Engineer: An arginine on a target helix sits among the heavy-chain loops of our antibody Fv. The target is an FAD-dependent pyridine nucleotide-disulfide oxidoreductase from Actinomycetes, possibly just one domain.

Target: MAVPVQDLRQLLDSAEPGAALVHVEGRYVVAGSAELDTPELRGALSVVTREELLERAGGQPVAERDLEEIAAALAAAVDNRGG

Starting Fv: VH: EVQLVQSGAEVKKPGSSVKVSCKASGGSFKRYAISWVRQAPGQGLEWMGAIDNLFDVINYAQKFQGRVTITADESTSTAYMELSSLRSEDTAVYYCARARGFFSALDYWGQGTLVTVSS VL: NFMLTQPHSVSESPGKTVTISCTRSSGSISRDYVQWYQQRPGSAPTTVIYEDDKRPSGVPDRFSGSIDSSSNSASLTISGLKTEDEADYYCQSSDYSILTMVFGGGTKLTVL

Analyst: That is Arg56. All structures and binding changes here are computed, not measured. Numbering is sequential along each chain; H: and L: mark the heavy and light chains, and target residues have no prefix.

Arg56 forms a salt bridge with H:Asp52 and touches H:Leu54, H:Phe55 and H:Arg100. H:Phe55 also covers nonpolar Val48, Ile70, Ala73 and Leu74, while the light chain meets charged Arg65, Asp66 and Glu69. Each design builds on the reference, the best so far.

Engineer: Does H:p.Val57Gly/L:p.Tyr96Arg improve recognition of the target?

Analyst: No, predicted recognition is about the same. Glycine gives up valine's packing against Ala76 and Ala77, while arginine trades tyrosine's hydrogen bond and packing with Glu69 for a salt bridge to Glu68. These effects may offset each other. Neither substitution is kept.

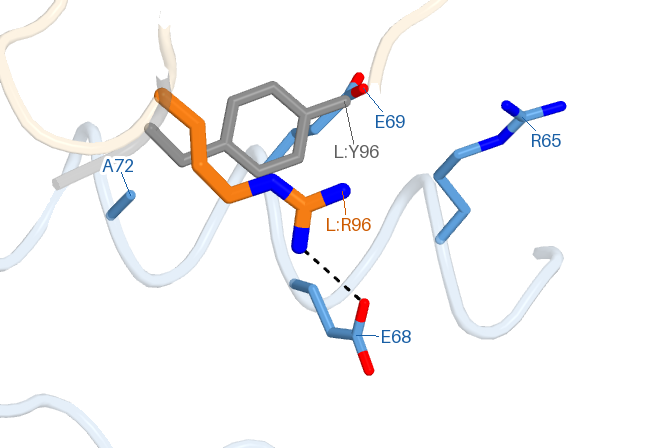
L:p.Tyr96Arg near Arg65, Glu68, Glu69 and Ala72, with the old side chain gray, the new one orange and target residues blue. The close-ups each come from a single predicted structure, whose polar contacts are dashed; the text counts only contacts that most of the models share.

Engineer: Is H:p.Leu54Met tolerated without loss of affinity?

Analyst: Yes, and predicted affinity even improves. In CDR-H2, leucine rests only against Arg56, whereas methionine also reaches Glu52 and Glu55. Its longer, flexible side chain probably follows the helix surface better. This becomes the reference.

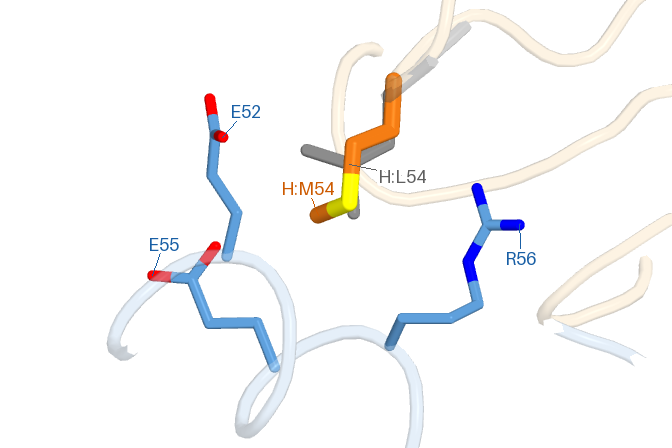
H:p.Leu54Met beside Glu52, Glu55 and Arg56.

Engineer: How would binding shift with H:p.Val57Leu/L:p.Arg31Lys?

Analyst: It is predicted to strengthen. Leucine keeps Ala76 and Ala77 and adds Ala73, while lysine, like the arginine it replaces, only grazes Arg65. H:Phe103 also gains Ala73, and H:Ser104 hydrogen-bonds to Glu69. Fuller coverage of the alanines plausibly helps, though the substitutions' effects cannot be separated. Both carry forward.

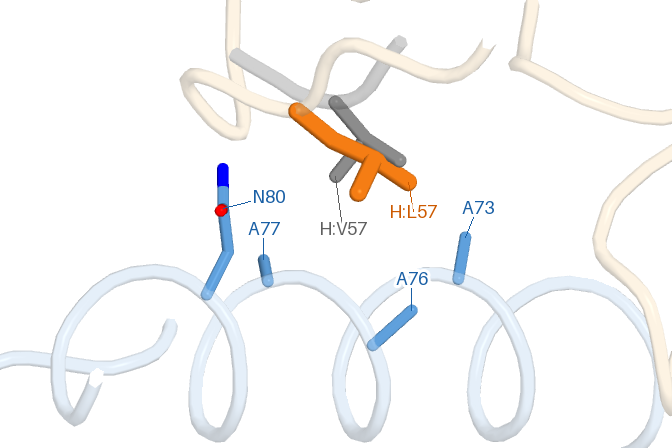
H:p.Val57Leu with Ala73, Ala76, Ala77 and Asn80.

Engineer: With H:p.Gly101Arg, is binding tightened or loosened?

Analyst: Greatly loosened, by the prediction. This CDR-H3 glycine just brushes Arg56. Arginine lies against Arg56 and Ile70 and forms salt bridges with Asp66 and Glu69, but H:Phe103 loses Ala72 and Ala73, and H:Leu57 loses Ala77. The new charge pairs apparently cannot repay the disturbed nonpolar packing. Glycine stays.

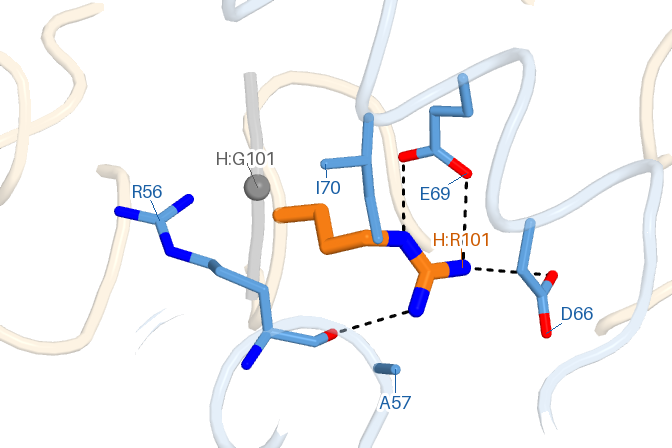
H:p.Gly101Arg among Arg56, Asp66, Glu69 and Ile70.

Engineer: After L:p.Asp32Tyr, does the binder attach better than before?

Analyst: Yes, it is expected to attach better. Either residue at this CDR-L1 position only skims Arg65, and the H:Ser104 hydrogen bond to Glu69 disappears, so the contacts do not explain the gain. Tyrosine joins the reference.

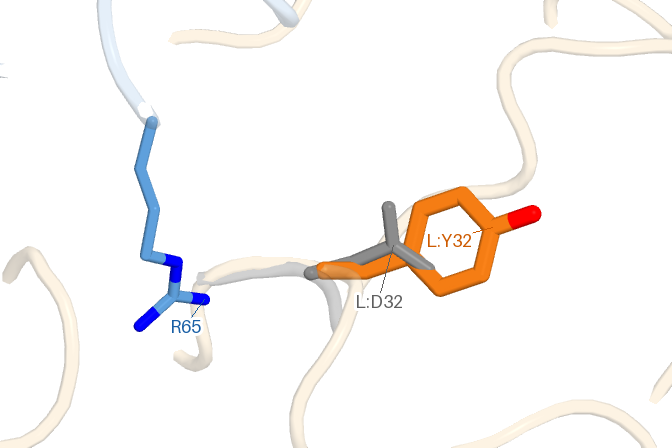
L:p.Asp32Tyr near Arg65.

Engineer: Does L:p.Asp95Arg confer improved recognition?

Analyst: No, modelled recognition worsens. The CDR-L3 aspartate has no lasting contact, and arginine hardly reaches Glu69, yet the binder shifts on the target. Backbone hydrogen bonds to Arg56 appear, while H:Met54 loses Glu55 and H:Phe55 loses Arg56 and Ile70. That rearrangement may be the cost. Aspartate stays.

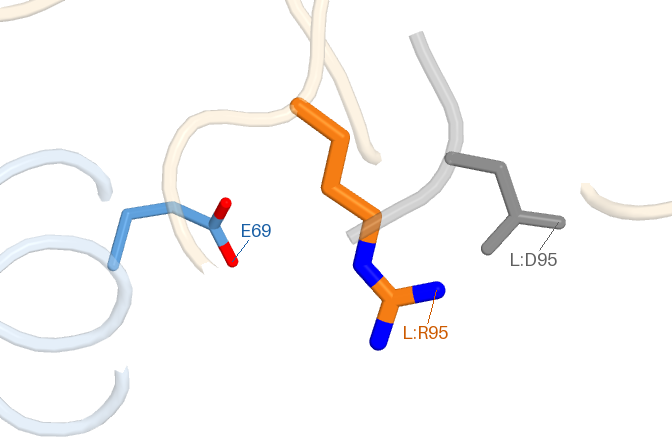
L:p.Asp95Arg near Glu69, with the old binder laid onto the new pose.

Engineer: Is H:p.Tyr32His tolerated without loss of affinity?

Analyst: Yes, with predicted affinity essentially unchanged. Neither ring at this CDR-H1 position steadily touches the target, which probably explains the indifference. The reference stands.

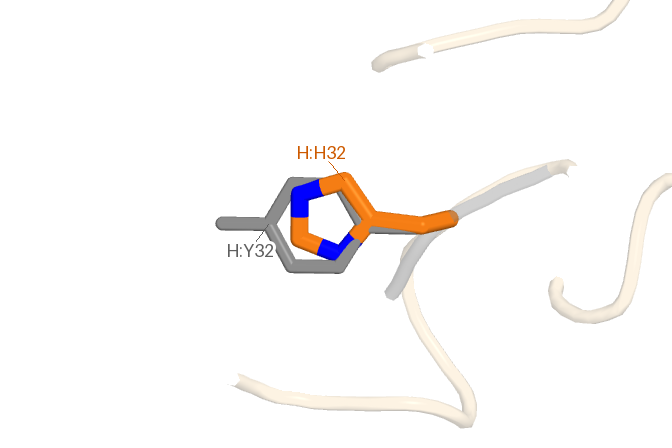
H:p.Tyr32His, with no target residue close enough to draw.

Engineer: How would binding shift if the binder took on H:p.Phe55Gly/L:p.Tyr33Asp?

Analyst: It is predicted to weaken sharply. No reliable bound arrangement emerges, so the new contacts are unknown. Glycine removes the ring covering the nonpolar patch. Aspartate replaces a tyrosine that leans on Arg65 and hydrogen-bonds to Asp66, possibly bringing like charges together. Either could be responsible, and both are dropped.

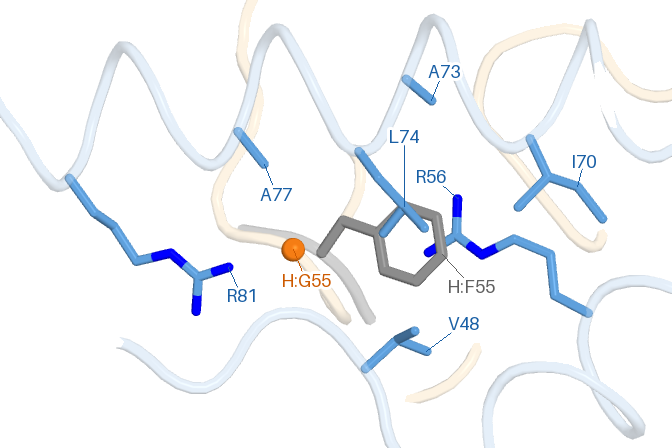
H:p.Phe55Gly with Val48, Arg56, Ile70, Ala73 and Leu74.

Engineer: Does H:p.Arg31Tyr/H:p.Leu57Tyr tighten or loosen binding?

Analyst: It loosens computed binding greatly. H:Tyr31 still touches Glu55 but cannot make arginine's salt bridge. H:Tyr57 retains Ala76 and Ala77 but loses Ala73, perhaps because a broad ring fits the alanines less well than leucine. The blame cannot be divided, and neither is kept.

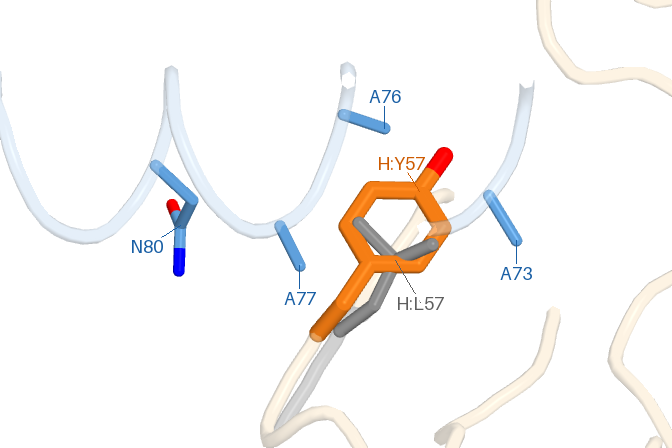
H:p.Leu57Tyr beside Ala73, Ala76, Ala77 and Asn80.

Engineer: Does the binder attach better after H:p.Asp56Gln/H:p.Leu57Ile?

Analyst: No, it is predicted to attach less well. Glutamine grazes Asn80 where aspartate has no stable contact, and isoleucine meets the same alanines as leucine. The contacts leave the loss unexplained, though isoleucine's branching or the missing charge might alter the loop. The reference stands.

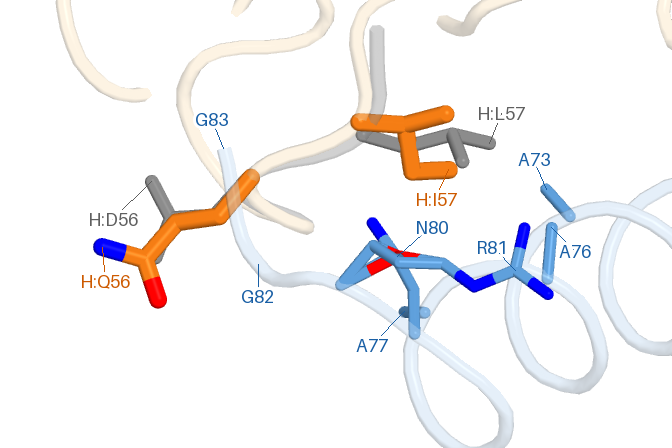
H:p.Asp56Gln/H:p.Leu57Ile with Ala73, Ala76, Ala77, Asn80 and Arg81.

Engineer: Does H:p.Arg31Leu improve recognition?

Analyst: No, computed recognition is largely unaffected. Leucine still lies against Glu55, although the salt bridge goes, as does the H:Met54 contact with that glutamate. The bridge therefore seems dispensable, suggesting that its loss alone does not explain the double-tyrosine design. Arginine stays.

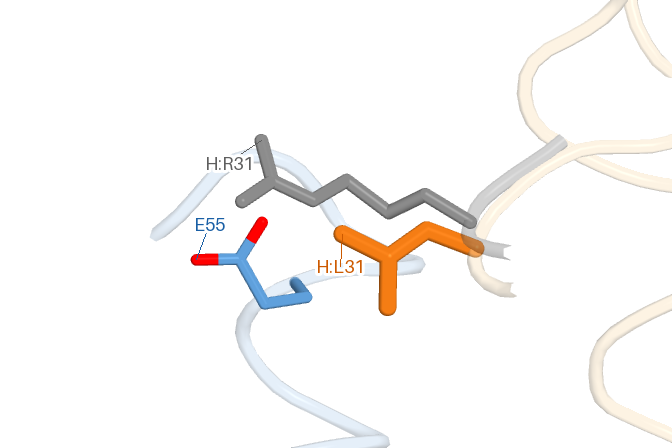
H:p.Arg31Leu beside Glu55.

Engineer: Is H:p.Gly101Ser tolerated without loss of affinity?

Analyst: No, much of the predicted affinity is lost. Serine presses on Arg56 where glycine only brushes it, and hydrogen bonds appear elsewhere, but H:Met54 loses Glu55 and H:Phe55 loses Ile70. With serine and arginine both costly, the loop probably needs glycine's small size or backbone freedom. Glycine remains.

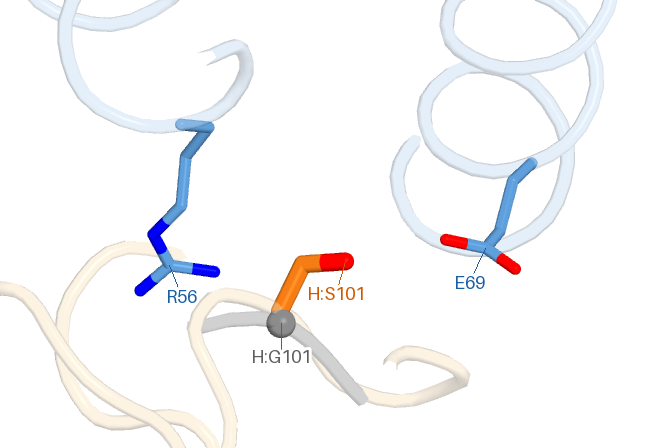
H:p.Gly101Ser near Arg56 and Glu69.

Engineer: How would binding shift with H:p.Phe55Leu?

Analyst: It is expected to stay about level. Leucine keeps Ala73 and Leu74 and adds Ala77, giving up Val48, Arg56, Ile70 and a backbone hydrogen bond to Arg81. A sizeable nonpolar side chain apparently suffices without being aromatic. The reference keeps phenylalanine.

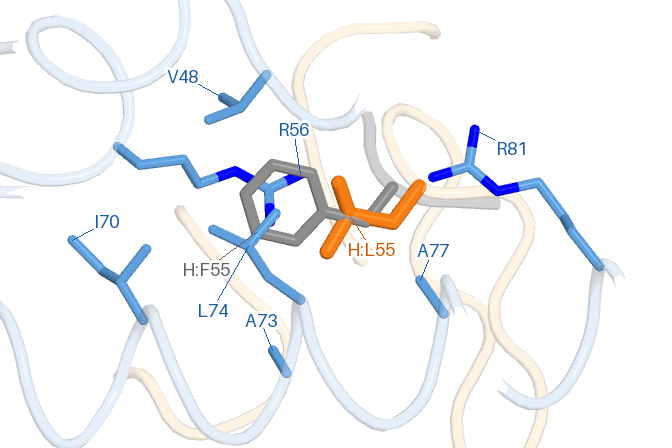
H:p.Phe55Leu among Val48, Arg56, Ile70, Ala73, Leu74 and Ala77.

Engineer: With H:p.Arg100His/L:p.Tyr96Val, is binding tightened or loosened?

Analyst: Loosened, according to the model. Histidine preserves arginine's hydrogen bonds with Glu55 and Arg56. Valine keeps Ala72 but loses tyrosine's hydrogen bond and packing with Glu69, and H:Phe103 loses Ala73. Unlike the earlier L:Arg96, valine offers no replacement polar contact. That may matter, but neither substitution is tested alone, and neither is kept.

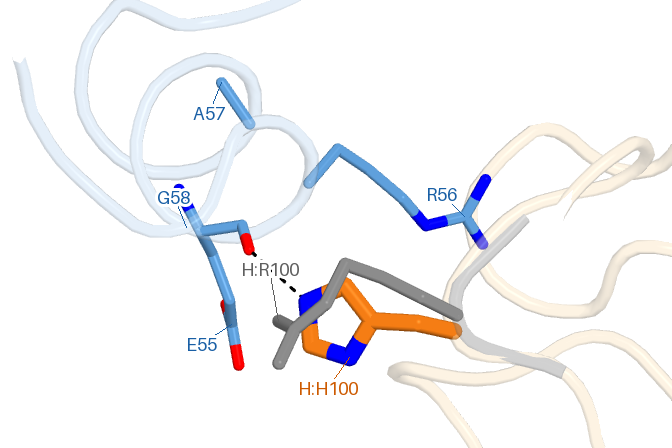
H:p.Arg100His beside Glu55, Arg56, Ala57 and Gly58.

Engineer: After H:p.Asp52Phe, does the binder attach better?

Analyst: No, it is predicted to attach far less well, and its placement becomes uncertain. Aspartate pairs with the positive charge of Arg56. Phenylalanine removes that partner and adds bulk, either of which could disrupt the site. Aspartate stays.

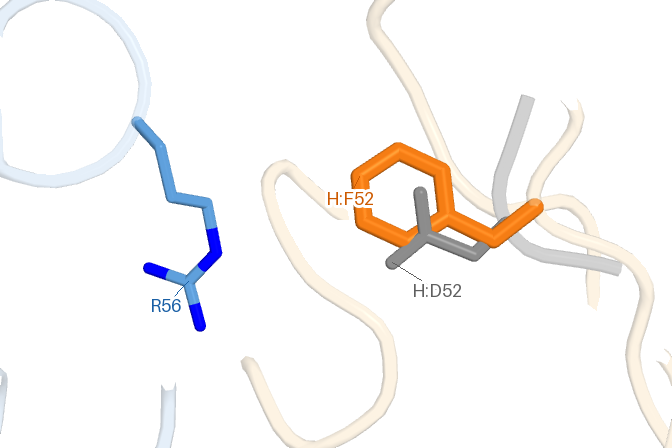
H:p.Asp52Phe beside Arg56.

Engineer: Which design is best overall?

Analyst: The one carrying H:p.Leu54Met/H:p.Val57Leu/L:p.Arg31Lys/L:p.Asp32Tyr. Its interface is confidently modelled, and its predicted binding is far better than the starting Fv's.

Its sequence: VH: EVQLVQSGAEVKKPGSSVKVSCKASGGSFKRYAISWVRQAPGQGLEWMGAIDNMFDLINYAQKFQGRVTITADESTSTAYMELSSLRSEDTAVYYCARARGFFSALDYWGQGTLVTVSS VL: NFMLTQPHSVSESPGKTVTISCTRSSGSISKYYVQWYQQRPGSAPTTVIYEDDKRPSGVPDRFSGSIDSSSNSASLTISGLKTEDEADYYCQSSDYSILTMVFGGGTKLTVL

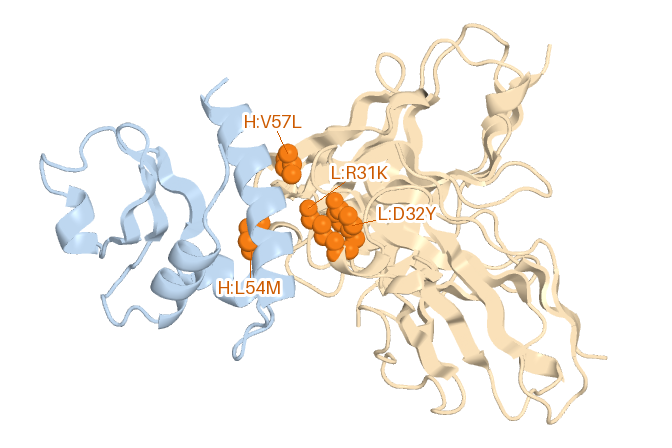
The final complex, with the target pale blue, the binder pale orange and side chains that differ from the start as orange spheres.

Engineer: What does this target want from a binder?

Analyst: The predictions favor surrounding Arg56 with acidic H:Asp52, flexible H:Met54 and tiny H:Gly101. For the nonpolar patch, they favor phenylalanine or leucine at H:55, with H:Leu57 and H:Phe103 covering the alanines, although the evidence for H:Leu57 comes from paired substitutions and H:Phe103 is never varied.

On the charged side, the favored design keeps L:Tyr33 and L:Tyr96 hydrogen-bonded to Asp66 and Glu69, and L:Asp52 paired with Arg65. L:Tyr32 helps for reasons the contacts do not reveal.

The predictions argue against adding a side chain at H:101, putting a bulky nonpolar residue at H:52 or arginine at L:95, and stripping H:Phe55 and L:Tyr33 together. Extra salt bridges and hydrogen bonds appear to be a poor trade when they displace existing packing.